# Nanobody mutants against a cellobiose-specific IIA protein

A histidine stands beside a patch of leucine and isoleucine side chains on a helical face of the target, with a run of acidic residues nearby. The protein is phosphotransferase system cellobiose-specific component IIA, from the Terrabacteria group, and the binder is a 119-residue nanobody. Every statement about binding here rests on calculations from predicted structures, with neither structures nor outcomes measured.

Target sequence: MEEWNSSAEIIAMSLIANSGAARSLAFEALKKAKLAEFDAAKELMDGANSVILKAHHSQTELLQEEAQGNGHQLSILLVHAQDHFMTSLLAIDLITEMIELYSNREGERQ

Starting nanobody: EVQLVESGGGLVQAGGSLRLSCAASGFTVSGRAMGWYRQAPGKQRVVVASINGFGDINYANSVKGRFTISRDNAKNTVYLQMNSLKPEDTAVYYCARLLGLLGDVPSSWGQGTQVTVSS

Numbering runs sequentially along each chain, not by an antibody scheme. All three binding loops of the starting nanobody reach the target: CDR1 through R32, CDR2 through F54 and D56, and CDR3 through R97, L101 and L102. Each mutant is made from the running best and compared with it, and only improvements are carried forward.

(1) L102W enlarges a CDR3 leucine that rests against target L89. The mutation is predicted to weaken binding greatly. No reliable docking arrangement emerges, which suggests that the indole ring is too bulky for this spot.

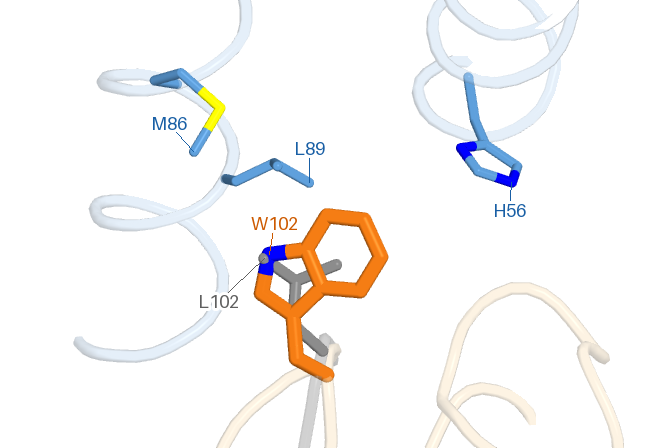
L102W beside target H56, M86 and L89, with the old side chain gray, the new one orange and target residues blue. These views use one predicted model apiece and draw its polar contacts as dashes; the text follows the consensus of the predictions, so the two can differ.

(2) S107D replaces a CDR3 serine that has no consistent contact with the target. It is predicted to strengthen binding, and the mutant becomes the running best. Binder L99 now lies against target E97, but the new aspartate sits near target E97 and E100, where like charges should repel. The contacts give no clear explanation for the gain.

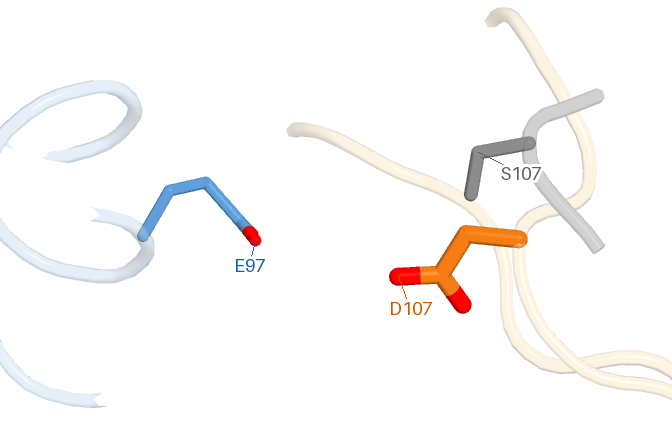
S107D shown with target E97.

(3) R97V removes a CDR3 arginine that forms a salt bridge with target E100. This is expected to reduce affinity sharply. The complex is no longer modelled with confidence, probably because valine has neither the charge nor the reach to pair with the glutamate.

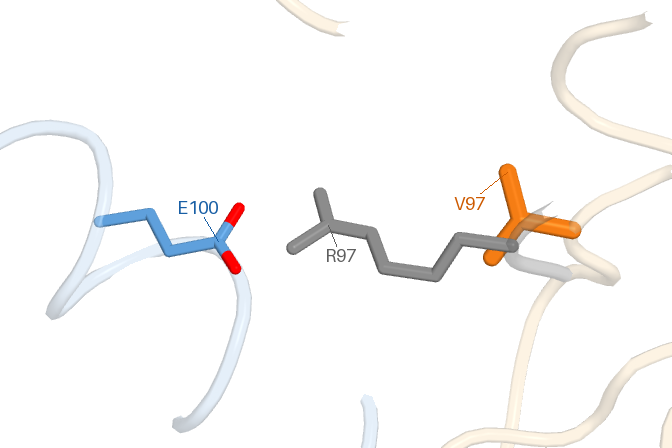
R97V shown with target E100.

(4) In CDR1, R32L puts leucine in place of an arginine paired with target E97. The change is predicted to be strongly deleterious. The nanobody's placement becomes uncertain, suggesting that the acidic patch needs this second positive charge too.

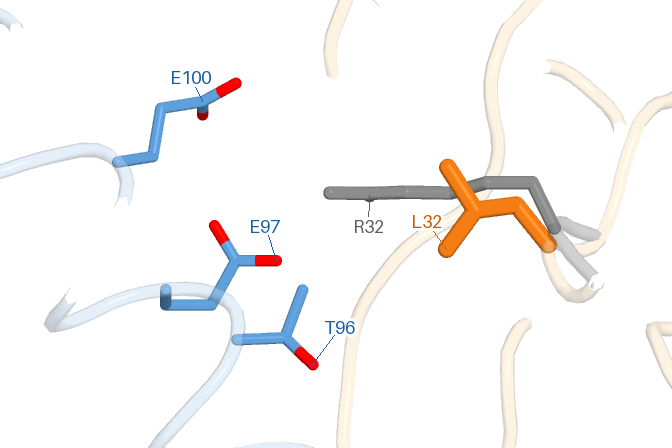
R32L laid onto the earlier design's pose, near target T96, E97 and E100.

(5) F54L alters the CDR2 phenylalanine that nestles among target I52, L53, H56 and L89. Binding is predicted to diminish greatly, and no convincing pose remains. Leucine is still hydrophobic, but it probably cannot cover this patch as a broad, flat ring does.

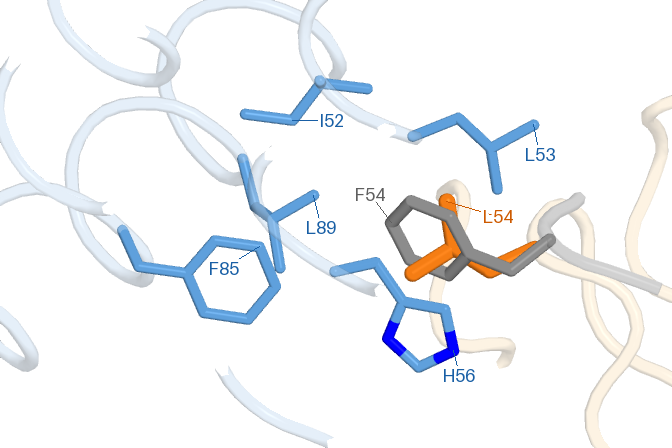
F54L among target I52, L53, H56, F85 and L89.

(6) D107H exchanges the CDR3 aspartate lying near target E97 and E100. It is predicted to weaken binding, so D107 stays. Histidine makes no lasting target contact. Removing a like charge might have been expected to help, so aspartate may act indirectly, perhaps on the shape of the loop.

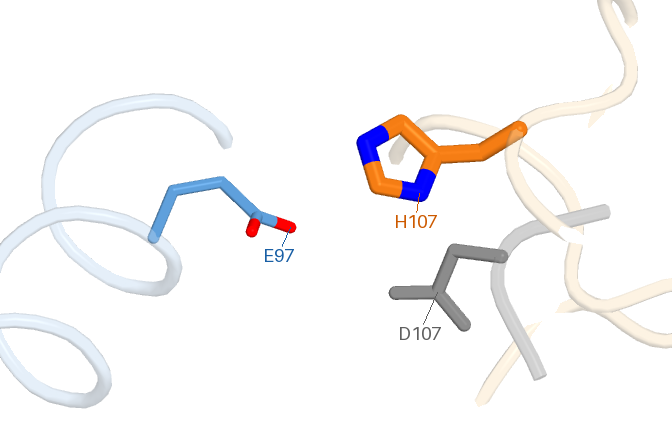
D107H shown with target E97.

(7) D56I replaces the CDR2 aspartate that hydrogen-bonds to target H56. The mutation is expected to reduce affinity severely. The model finds no dependable pose, plausibly because isoleucine offers the histidine a branched hydrocarbon in place of a polar partner.

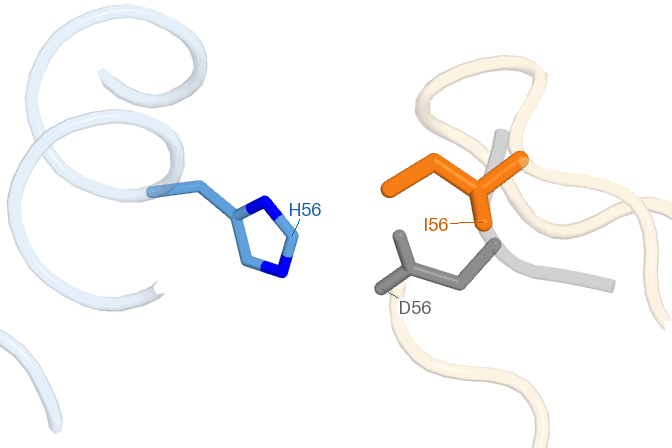
Binder mutation D56I beside target H56.

(8) P106A changes a CDR3 proline that does not regularly touch the target. It is predicted to be neutral and is not kept. Alanine makes no regular contact either, and the loop apparently does not need proline's rigidity.

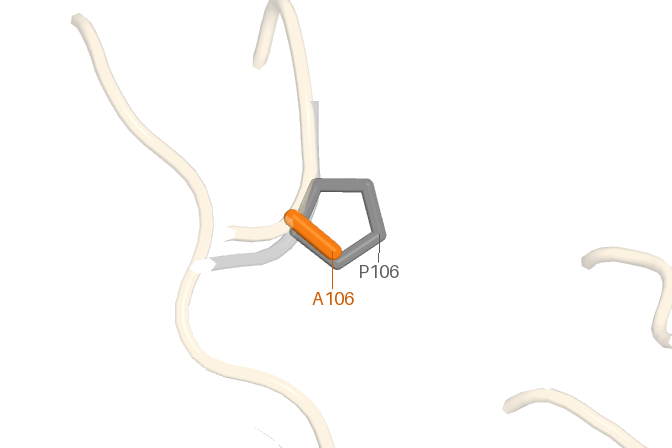
P106A, with no target residue close enough to draw.

(9) G100H adds a side chain to a CDR3 glycine that only grazes target D93. This is predicted to diminish binding. The histidine presses against D93, while binder L101 trades its contact with target L89 for one with target I92. The added bulk may shift the loop at a cost that outweighs the new contact.

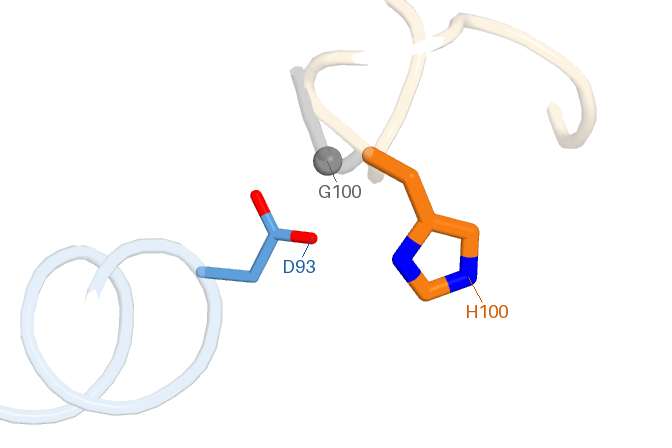
G100H shown with target D93.

(10) N52D introduces a negative charge at a CDR2 asparagine with no stable target partner. Predicted binding is essentially unchanged, and the running best stands. Aspartate also finds no partner, which probably explains the indifference.

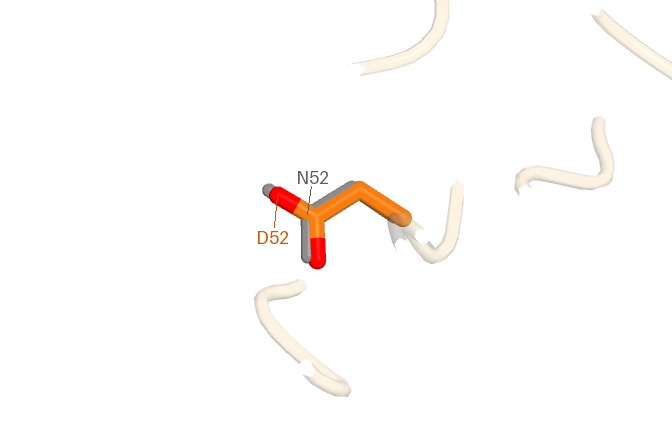
N52D, with no target residue near enough to be shown.

(11) L101H replaces a CDR3 leucine that touches target L89 and hydrogen-bonds through its backbone to target D93. The mutation is predicted to boost binding greatly and joins S107D in the running best. Histidine keeps both interactions, lies against D93, and adds hydrogen bonds to target N49 and D93. Its ring seems well suited to a border between hydrophobic and polar surface.

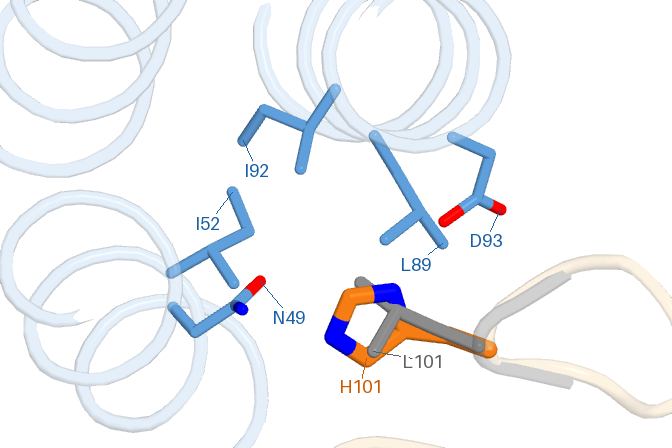
L101H among target N49, I52, L89, I92 and D93.

(12) R97M substitutes methionine for the CDR3 arginine that pairs with target E100. It is predicted to be highly deleterious, leaving no trustworthy pose. A long, flexible side chain thus fares badly, as valine does, which points to the charged group as the missing feature.

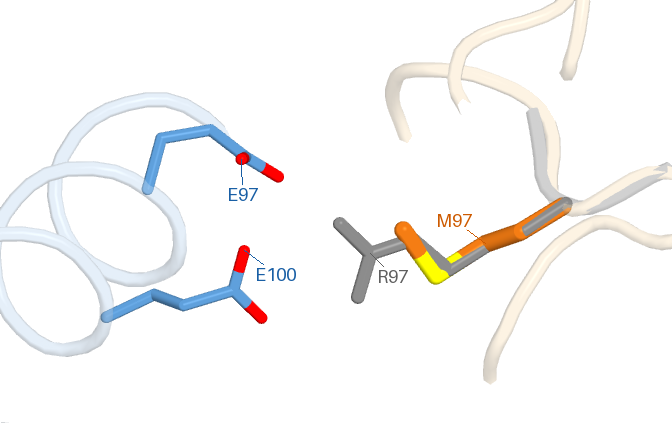
R97M laid onto the earlier design's pose, near target E97 and E100.

(13) R32L returns, now in the design carrying H101, where the CDR1 arginine bridges to both target E97 and E100. Again it is predicted to weaken binding greatly. Leucine makes no persistent target contact, and the hydrogen bonds of binder H101 apparently cannot make up for the lost salt bridges.

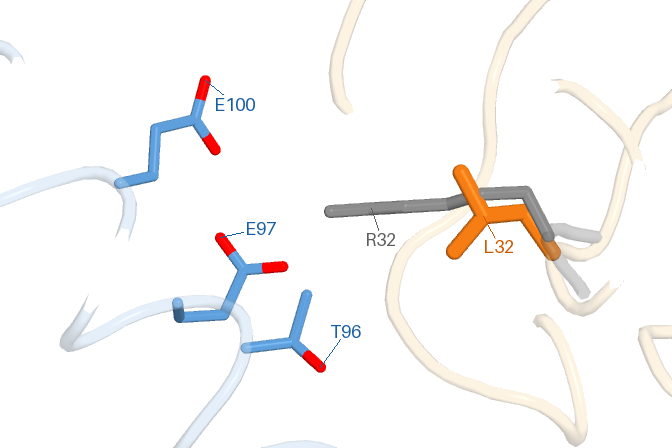
R32L shown with target T96, E97 and E100.

(14) L99V shortens the CDR3 leucine that leans on target E97. The predicted effect is neutral, and leucine is retained. Valine loses the contact, so this packing probably contributes little.

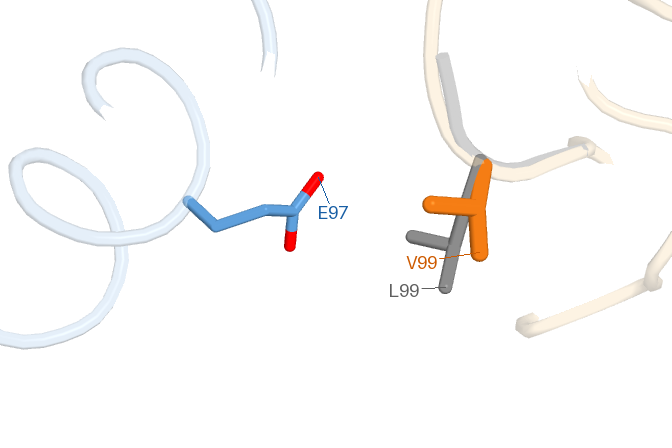
L99V shown with target E97.

(15) G31Y places tyrosine at a CDR1 glycine that has no consistent target contact. It is expected to enhance affinity and is carried forward with S107D and L101H. The tyrosine settles against target N49, likely extending the interface over surface that glycine cannot reach.

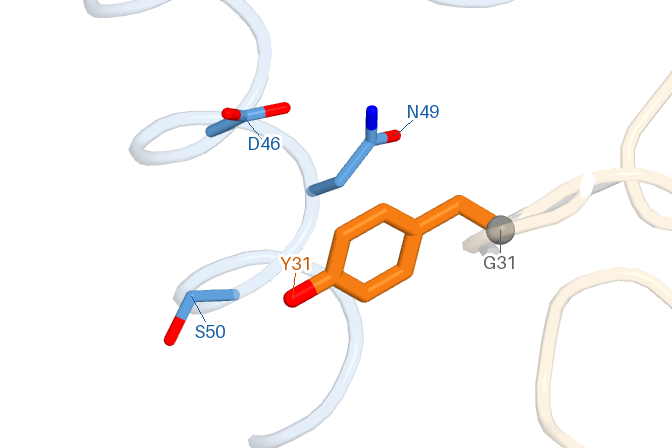
G31Y near target D46, N49 and S50.

(16) D56E lengthens the CDR2 aspartate bonded to target H56 by one methylene group. Affinity is expected to stay about the same, so aspartate remains. Glutamate preserves the hydrogen bond. Set beside D56I, this suggests that the carboxylate matters more than its exact reach.

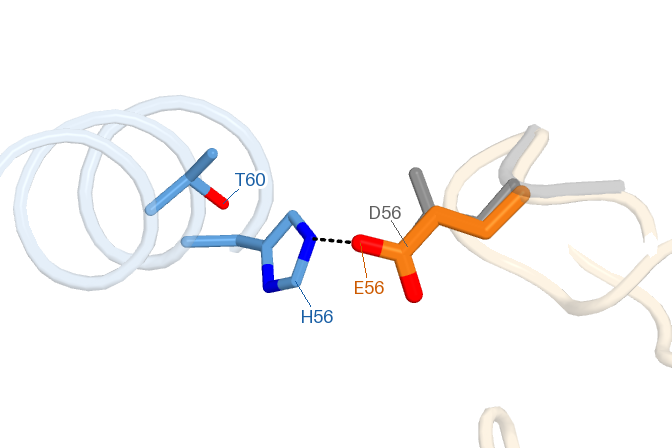
Binder mutation D56E near target H56 and T60.

(17) F54S puts serine in place of the CDR2 ring, which now contacts target I52, L53, H56, F85 and L89. The mutation is predicted to diminish binding drastically, and the nanobody cannot be placed reliably. As with leucine, the likely cause is a hydrophobic patch left poorly covered.

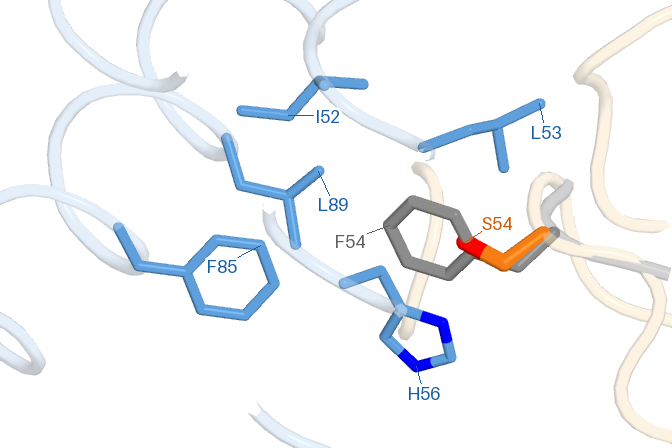
F54S among target I52, L53, H56, F85 and L89.

(18) H101F replaces the CDR3 histidine that hydrogen-bonds to target N49 and D93 and touches target L89. It is predicted to be deleterious, and histidine is kept. Phenylalanine contacts target N49, I52, L89 and I92 and retains the backbone bond to D93, but loses the side-chain hydrogen bonds. Elsewhere, binder Y31 gains contact with target S50 and L53, while binder D56 loses its bond to target H56. The wider packing apparently does not repay the lost polar interactions.

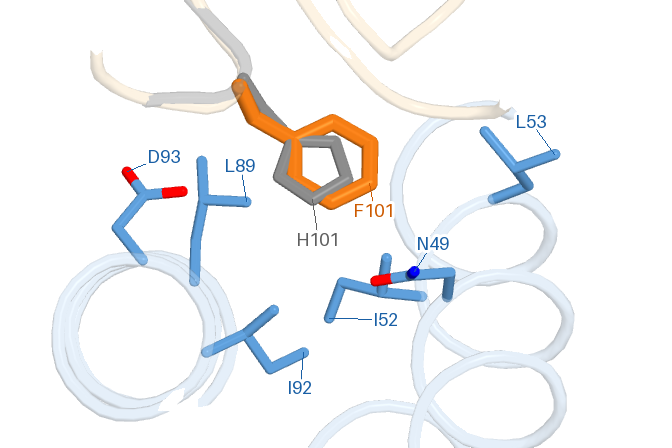
H101F among target N49, I52, L53, L89, I92 and D93.

The best design overall is mutant 15, which combines G31Y, L101H and S107D and is predicted to bind far more strongly than the starting nanobody. Its interface is modelled with confidence.

Final nanobody: EVQLVESGGGLVQAGGSLRLSCAASGFTVSYRAMGWYRQAPGKQRVVVASINGFGDINYANSVKGRFTISRDNAKNTVYLQMNSLKPEDTAVYYCARLLGHLGDVPDSWGQGTQVTVSS

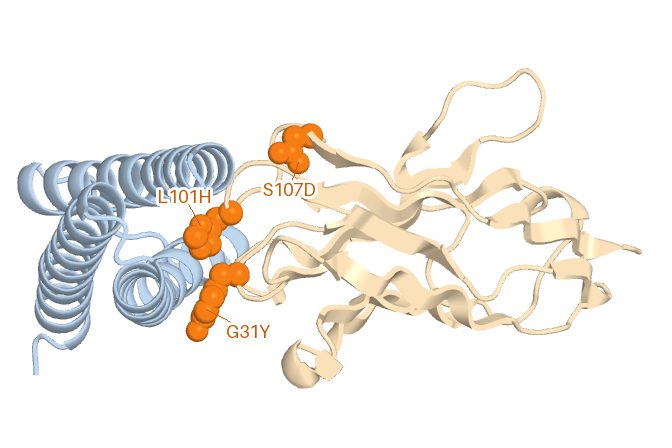
The final complex, with the target pale blue, the binder pale orange and the side chains that differ from the start as orange spheres.

Against this target, the predictions favor a binder that matches each part of the helical face with its own chemistry. Target E97 and E100 call for positive charge, supplied by arginines at binder positions 32 and 97. The hydrophobic patch around target I52, L53, F85 and L89 favors phenylalanine at binder position 54, with leucine at 102 also resting on L89. Target H56 is best served by a carboxylate at binder position 56, either aspartate or glutamate.

At binder position 101, the predictions prefer histidine, which both packs and hydrogen-bonds, to leucine or phenylalanine. Tyrosine at 31 adds contact with target N49, and aspartate at binder position 107 is favored for reasons the contacts leave open. Binder positions 52, 99 and 106 tolerate the substitutions tried. The changes to avoid, by these predictions, are hydrophobic replacements for either arginine or the carboxylate at 56, smaller side chains at 54, and added bulk at 100 or 102, since touching more of the target does not by itself improve predicted binding.